Nanobody design against the DUF3572 domain-containing protein of Aureimonas ureilytica

The nanobody covered a mostly helical surface of its target, the DUF3572 domain-containing protein from Aureimonas ureilytica. Isoleucine, leucine, valine and methionine side chains made much of this surface nonpolar, while an arginine and two acidic residues supplied charge. Every statement about binding here rests on computed structures and outcomes, with no experimental measurement behind it.

Target sequence: MRDRKTRSGKDAETIGIEALSFLASDQDLMQRFLDVTGIEADEVRTLVSHQSFFVGVLDFISAHEPTLMTFCGFAALQPDEVSNARRKLDAGW

Starting nanobody: QVQLQESGGGLVQAGGSLRLSCAASGSDIVILLSGWYRQAPGKEREFVATIAVFGRTNYADSVKGRFTISRDNAKNTVYLQMNSLKPEDTAVYYCAVLVLLFGGVISGSNYWGQGTQVTVSS

Modelled complex:
């Protein structure tokens, strides 16, 4: 129970950032994300300034249930917190 | 890879102010999230404040209205302005950053500072 309390305290932006960190913790998973989206690695530097990029990260994670459940364990989240975060980030355009 | 240099702690009377700084050094990094956490003796480390790469801030309820987190992107430095300090704010304050490293492949890492003591006397 390191550094994580309850999952109900995280905002959508933090969840998006932790999702990207989760991808970056697994080189194969990060590469699959880049391949599926057509994003080049060096473009990520610029894209992290945009909330829409994080919607894409959450969509990628959510498209494969085992990946989503692993991320939820990583971030101490319930799956519905991830879908709620995705919705909030997308609505913030 | 990344090193954090914290500064600004010390002894201050209740009602006073301090400004903590945390400078991140390292090449070819992007800081996604910066934050301050604190730990008082005999207590668990608790969240104080965060600031995201796109500027969104979050605060613990116990510090809202008194503390302000900010960053200087050119210096890779995050600050915590602490006003109206109370004895209950006495703790070791830790800077933490979540970064992406660009060195052939993208990788992510968390880094923690060594902590800086803040003591608020009544």

Numbering runs sequentially along each chain, without an antibody scheme, and residues belong to the binder unless marked as the target's. In the starting model, Asp28 of CDR1 formed a salt bridge with target Arg45, and Leu32 lay against target Ile17, Leu20 and Val48. In CDR2, Arg56 paired with target Glu13, and Asn58 hydrogen-bonded to target Asp11. CDR3 placed Leu100 on target Leu20, Phe102 on target Val44 and Arg45, and Ile106 on target Met30, Ala41 and Val44. Each mutant was made from and compared with the parent, the best design up to that point.

With glutamine in place of Leu98 in CDR3, affinity was estimated to be close to the parent's. Leucine had rested against target Ser21, whereas glutamine only grazed target Ile17 and Ser21. The leucine contact seemed to matter little, and the parent stayed as it was.

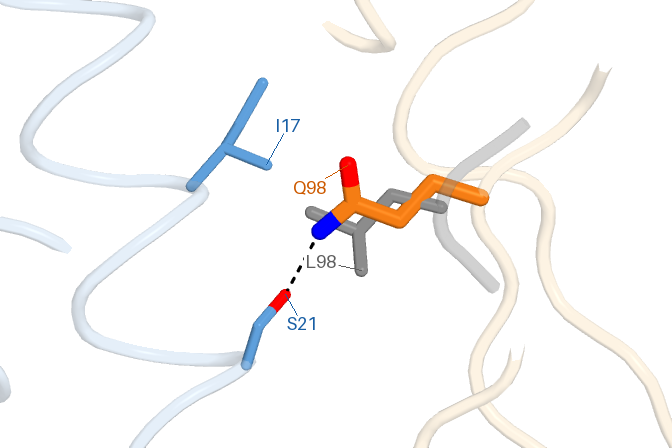
Glutamine in place of Leu98 near target Ile17 and Ser21, with the old side chain gray, the new one orange and target residues blue. These views use one predicted model apiece and draw its polar contacts as dashes; the text follows the consensus of the predictions, so the two can differ.

Relative to the parent, leucine in place of Ala52 and valine in place of Gly104 strengthened the predicted association. In CDR2, alanine had scarcely reached target Ile17, while leucine packed against target Glu13 and Ile17. Arg56 also gained contact with target Asp11. Position 104 in CDR3 had no stable target contact before or after, so fuller packing at 52 was the likelier cause, though neither edit was tested alone. Both were carried forward.

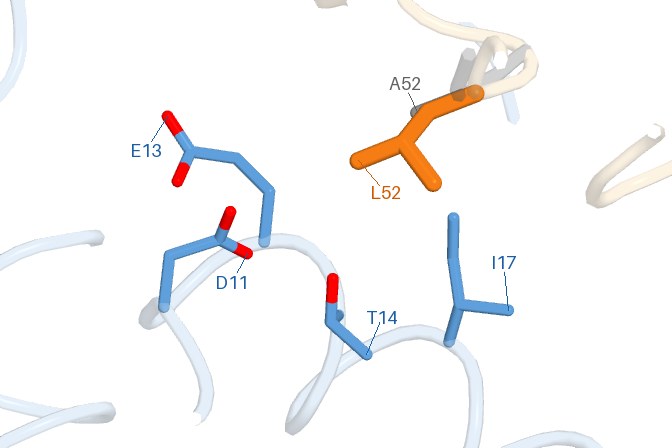
Leucine in place of Ala52, with target Asp11, Glu13, Thr14 and Ile17.

Modeling suggested that, with glycine in place of both Asp28 and Leu52, the binder lost affinity. The salt bridge to target Arg45 disappeared, as did the leucine's packing against target Glu13 and Ile17, and Val53 came away from target Val48. Glycine has no side chain to supply charge or bulk, so either edit could have been responsible. Neither was kept.

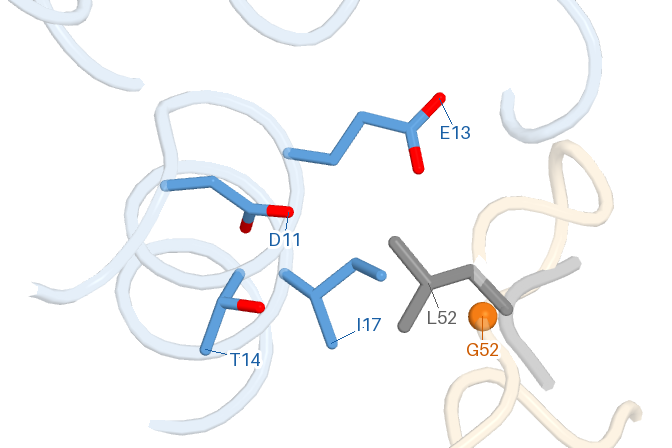
Glycine in place of Leu52, with target Asp11, Glu13, Thr14 and Ile17.

For the mutant with glutamate in place of Val105 in CDR3, the computed strength of binding persisted. Both side chains lay against target Gln27, a polar neighbor that could plausibly accommodate a charge. The edit was not adopted.

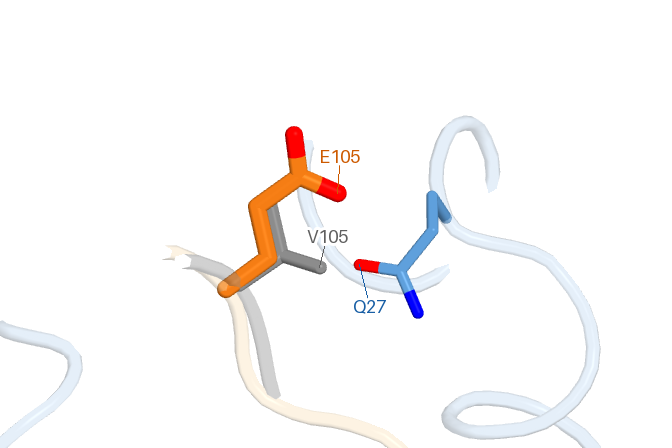
Glutamate in place of Val105, beside target Gln27.

With leucine in place of Ser107 in CDR3, estimated affinity stayed near the parent's. Serine had brushed target Ala24 and Gln27, and leucine brushed only the alanine, so its extra bulk apparently found little to cover. Arg56 lost its packing against target Asp11 at no evident cost. Serine stayed.

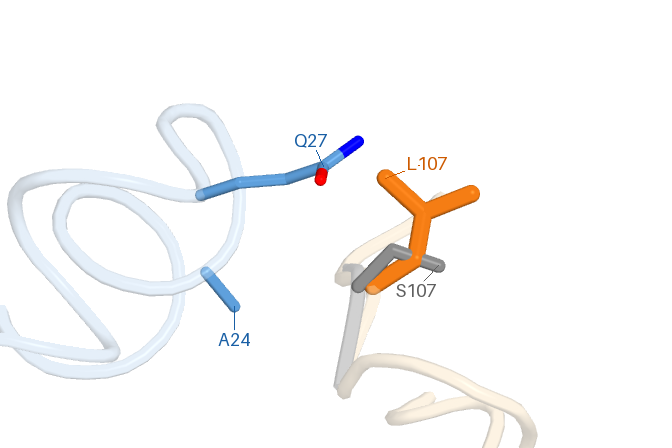
Leucine in place of Ser107, with target Ala24 and Gln27.

Glutamate in place of Asp28, methionine in place of Phe54, phenylalanine in place of Leu100 and leucine in place of Phe102 together weakened the predicted association. Glu28 preserved the salt bridge, and Phe100 added target Ser21 and Ala24 to its contacts. However, Met54 in CDR2 lost target Ser49, Leu98 lost target Ser21, and Leu102 held target Arg45 but not target Val44. Reduced coverage at 102 may have contributed, but the edits were not separated, and all were dropped.

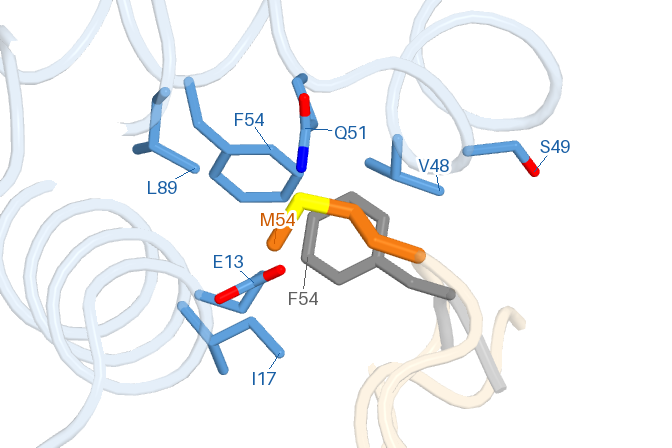
Methionine in place of binder Phe54, with target Glu13, Ile17, Ser49, Gln51 and Phe54.

With asparagine in place of Phe102, modeling suggested a large loss of affinity. The ring had covered target Val44 and Arg45, and the mutant could not be placed reliably on the target, leaving its contacts unknown. A small polar amide probably could not replace a broad ring against valine and the hydrocarbon stem of arginine. This single edit marked Phe102 as important, and the ring was retained.

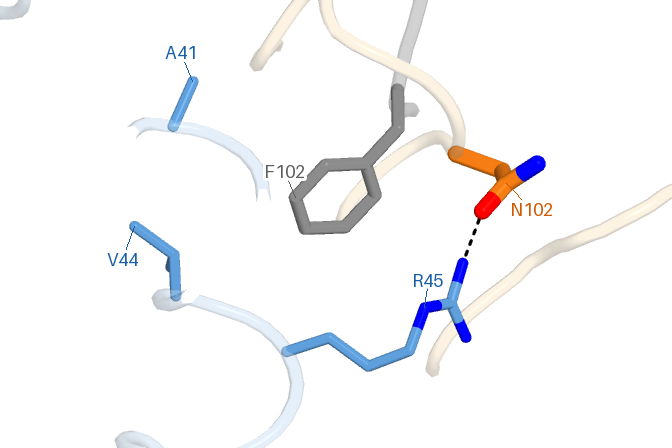
Asparagine in place of Phe102, with target Ala41, Val44 and Arg45.

For the mutant with phenylalanine in place of Leu52, methionine in place of Asn58, glycine in place of Leu98 and proline in place of Phe102, predicted binding strength shrank sharply. The binder shifted on the target. Phe52 still met target Glu13 and Ile17, but Gly98 had no lasting contact and Pro102 merely skimmed target Ala24. Target Asp11 lost both its hydrogen bond from position 58 and its salt bridge with Arg56. Glycine and proline may also have reshaped CDR3. The parent was unchanged.

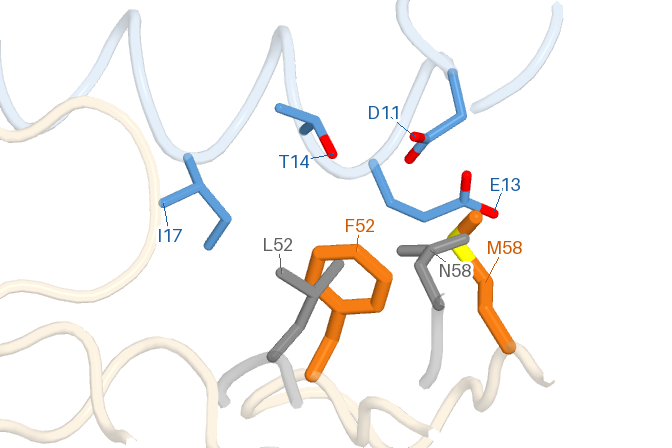
Phenylalanine in place of Leu52 and methionine in place of Asn58, with target Asp11, Glu13, Thr14 and Ile17.

With tyrosine in place of Leu52, leucine in place of Phe102, threonine in place of Val105 and aspartate in place of Ile106, affinity was estimated to be far below the parent's. No dependable bound structure emerged. Besides removing the ring at 102, these edits put a charge where isoleucine had covered nonpolar target Met30, Ala41 and Val44. Burying a charge is usually costly, although its share here was unknown. The set was discarded.

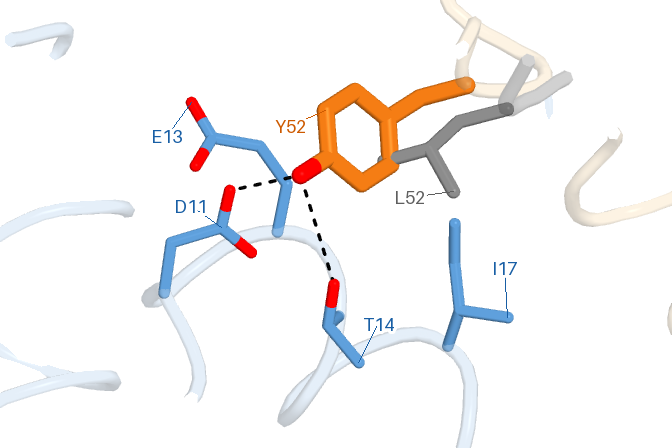
Tyrosine in place of Leu52, with target Asp11, Glu13, Thr14 and Ile17.

Relative to the parent, threonine in place of Ser107 left the predicted association about the same. Like leucine earlier, it kept a glancing contact with target Ala24 and lost the one with target Gln27, suggesting a peripheral position. It was not carried forward.

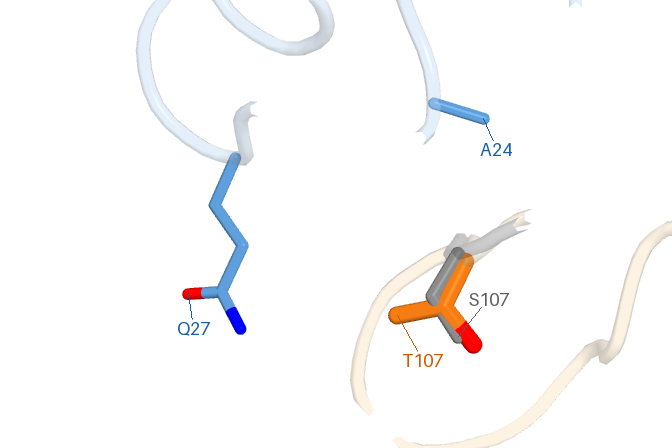
Threonine in place of Ser107, with target Ala24 and Gln27.

Modeling suggested that, with proline in place of Asn58, phenylalanine in place of Leu98 and isoleucine in place of both Phe102 and Ser107, the binder lost much of its affinity. Phe98 reached target Ser21 and Ala24, Ile102 still met target Val44 and Arg45, and Ile107 remained marginal. But Pro58 gave up the hydrogen bond to target Asp11, Leu32 left target Ile17, and Leu100 left target Leu20. These losses, or the missing ring at 102, may have outweighed the new contacts. None of the edits was kept.

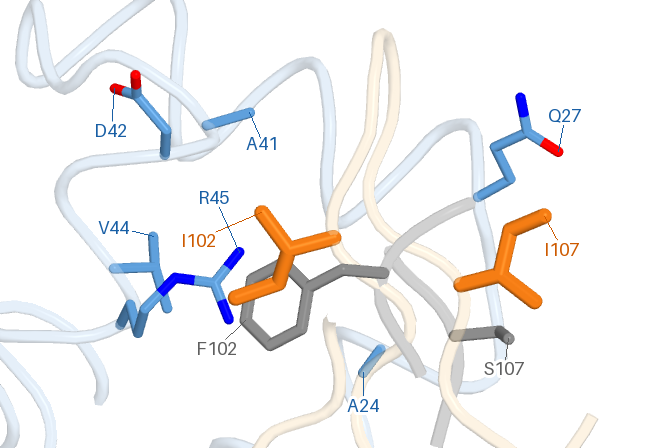
Isoleucine in place of Phe102 and Ser107, with target Ala24, Gln27, Val44 and Arg45.

For the mutant with glutamate in place of Phe54, proline in place of Leu98, methionine in place of Leu100 and valine in place of Ile106, computed binding strength fell steeply. The modeled complex was too uncertain for contacts to explain why. Glutamate might have been repelled by target Glu13, or proline might have distorted CDR3. The parent stood.

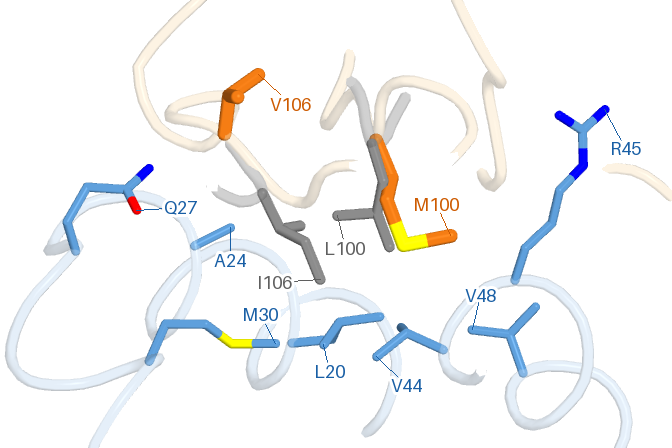
Valine in place of Ile106 and methionine in place of Leu100, with target Leu20, Ala24, Met30 and Val44.

With lysine in place of Leu98, tyrosine in place of Val105, alanine in place of Gly108 and aspartate in place of Asn110, affinity was estimated to be higher than the parent's. Lys98 and Tyr105 maintained the contacts with target Ser21 and Gln27 respectively, and position 110 still had no steady partner. Ala108 kept the backbone hydrogen bond to target Ala24 and added packing against target Ser21 and Ala24. Its methyl group offered one explanation, but no mutant isolated it. All four CDR3 edits entered the parent.

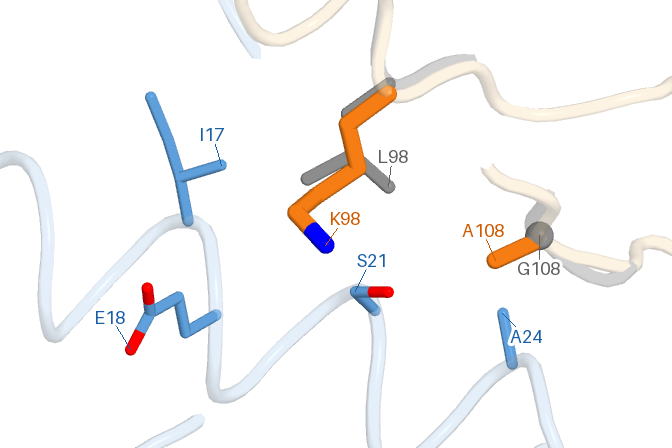
Lysine in place of Leu98 and alanine in place of Gly108, with target Ile17, Glu18, Ser21 and Ala24.

Relative to that parent, valine in place of binder Phe54 strengthened the modeled association. The ring had touched target Glu13, Ile17, Ser49, Gln51 and Phe54. Valine kept only target Glu13, Ser49 and Phe54, and Ala108 stopped packing against target Ala24. The contacts did not explain the gain, though a compact side chain may have fitted with less strain. Valine was carried forward.

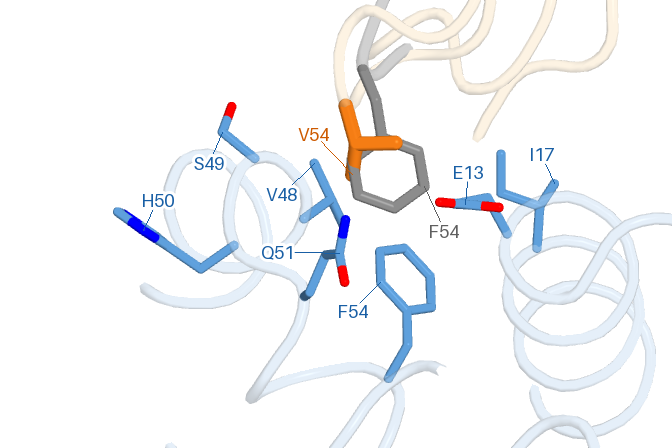
Valine in place of binder Phe54, with target Glu13, Ile17, Ser49, Gln51 and Phe54.

With tryptophan in place of Asn58 and lysine in place of Ile106, modeling suggested a large drop in affinity. Tryptophan lay against target Arg4 and Asp11 without the former hydrogen bond, and Arg56 lost its salt bridge to target Asp11 and its packing against target Asp11 and Glu13. Lys106 lost target Val44 and brought a charge to target Met30 and Ala41. Either disruption could have been costly, and both edits were dropped.

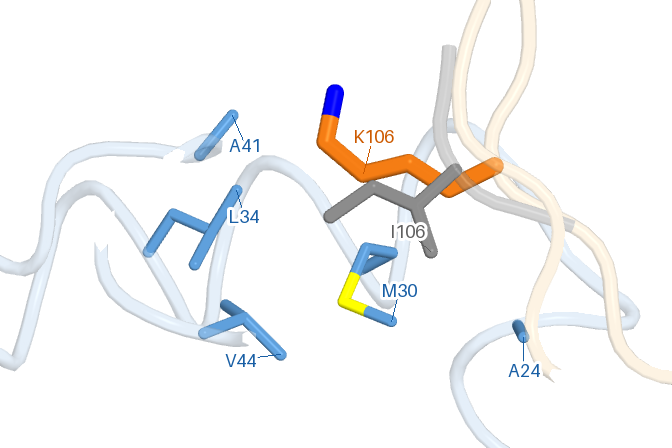
Lysine in place of Ile106, with target Met30, Leu34, Ala41 and Val44.

For the mutant with phenylalanine in place of Ile29 in CDR1, predicted binding strength held about level. Neither residue made a lasting target contact, which probably explained the tolerance. Isoleucine remained.

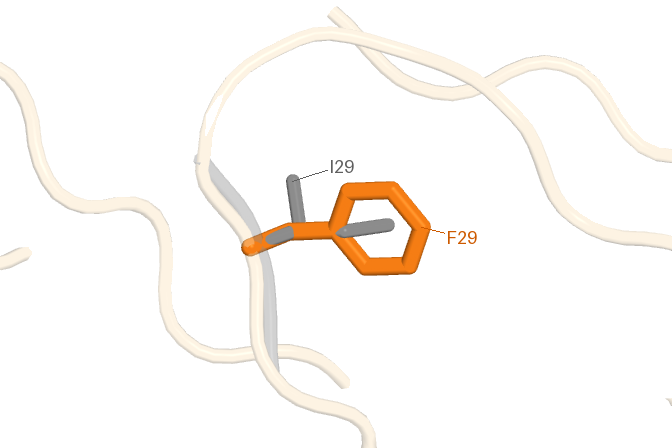
Phenylalanine in place of Ile29, with no target residue near enough to draw.

With serine in place of Val54 and alanine in place of Val99, affinity was estimated to be similar to the parent's. Serine traded valine's packing for a hydrogen bond to target Glu13, perhaps an even exchange, while position 99 in CDR3 engaged the target in neither form. These edits were not adopted.

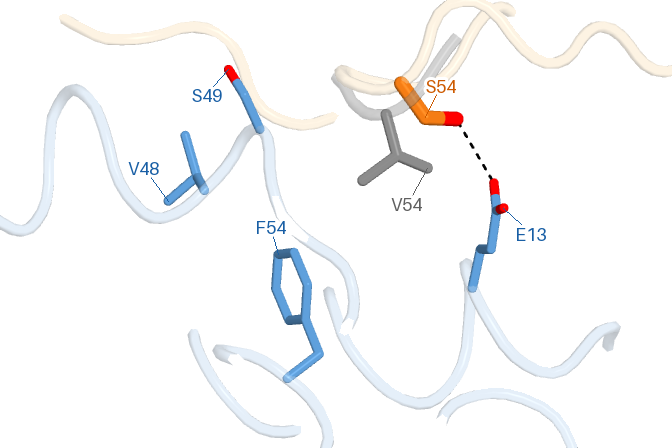
Serine in place of Val54, with target Glu13, Val48, Ser49 and Phe54.

The best design overall carried Leu52, Val54, Lys98, Val104, Tyr105, Ala108 and Asp110. Its predicted binding was far better than that of the starting nanobody, and its interface was modeled with confidence.

Final nanobody: QVQLQESGGGLVQAGGSLRLSCAASGSDIVILLSGWYRQAPGKEREFVATILVVGRTNYADSVKGRFTISRDNAKNTVYLQMNSLKPEDTAVYYCAVKVLLFGVYISASDYWGQGTQVTVSS

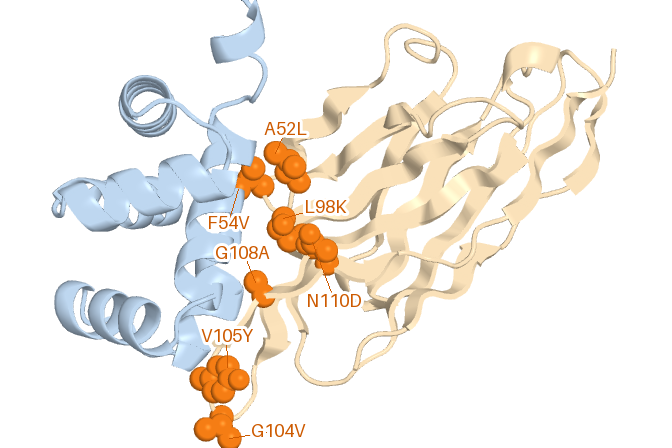
The whole final complex, with the target pale blue, the binder pale orange and side chains that differ from the start as orange spheres.

The predictions favored nonpolar coverage of the target's helices, supported by complementary charges. The clearest preference was for Phe102 over target Val44 and Arg45: every mutant replacing it fared worse, although only asparagine was tested alone. Evidence from combined edits favored a nonpolar Ile106 against target Met30, Ala41 and Val44, leucine at 52 against target Glu13 and Ile17, and a hydrogen-bonding Asn58 at target Asp11. The best design also kept Leu32 and Leu100 on target Leu20, acidic Asp28 at target Arg45 and basic Arg56 at target Asp11 and Glu13, and it set a small Ala108 against target Ser21.

At binder position 54, the predictions preferred valine to phenylalanine, and serine appeared tolerable. Single edits at 29, 98, 105 and 107 made little difference. The changes to avoid were removal of the ring at 102 and, less certainly because they came with other edits, charge at 106, glycine at 28 or 52, loss of the hydrogen bond at 58, and proline in the contacting loops.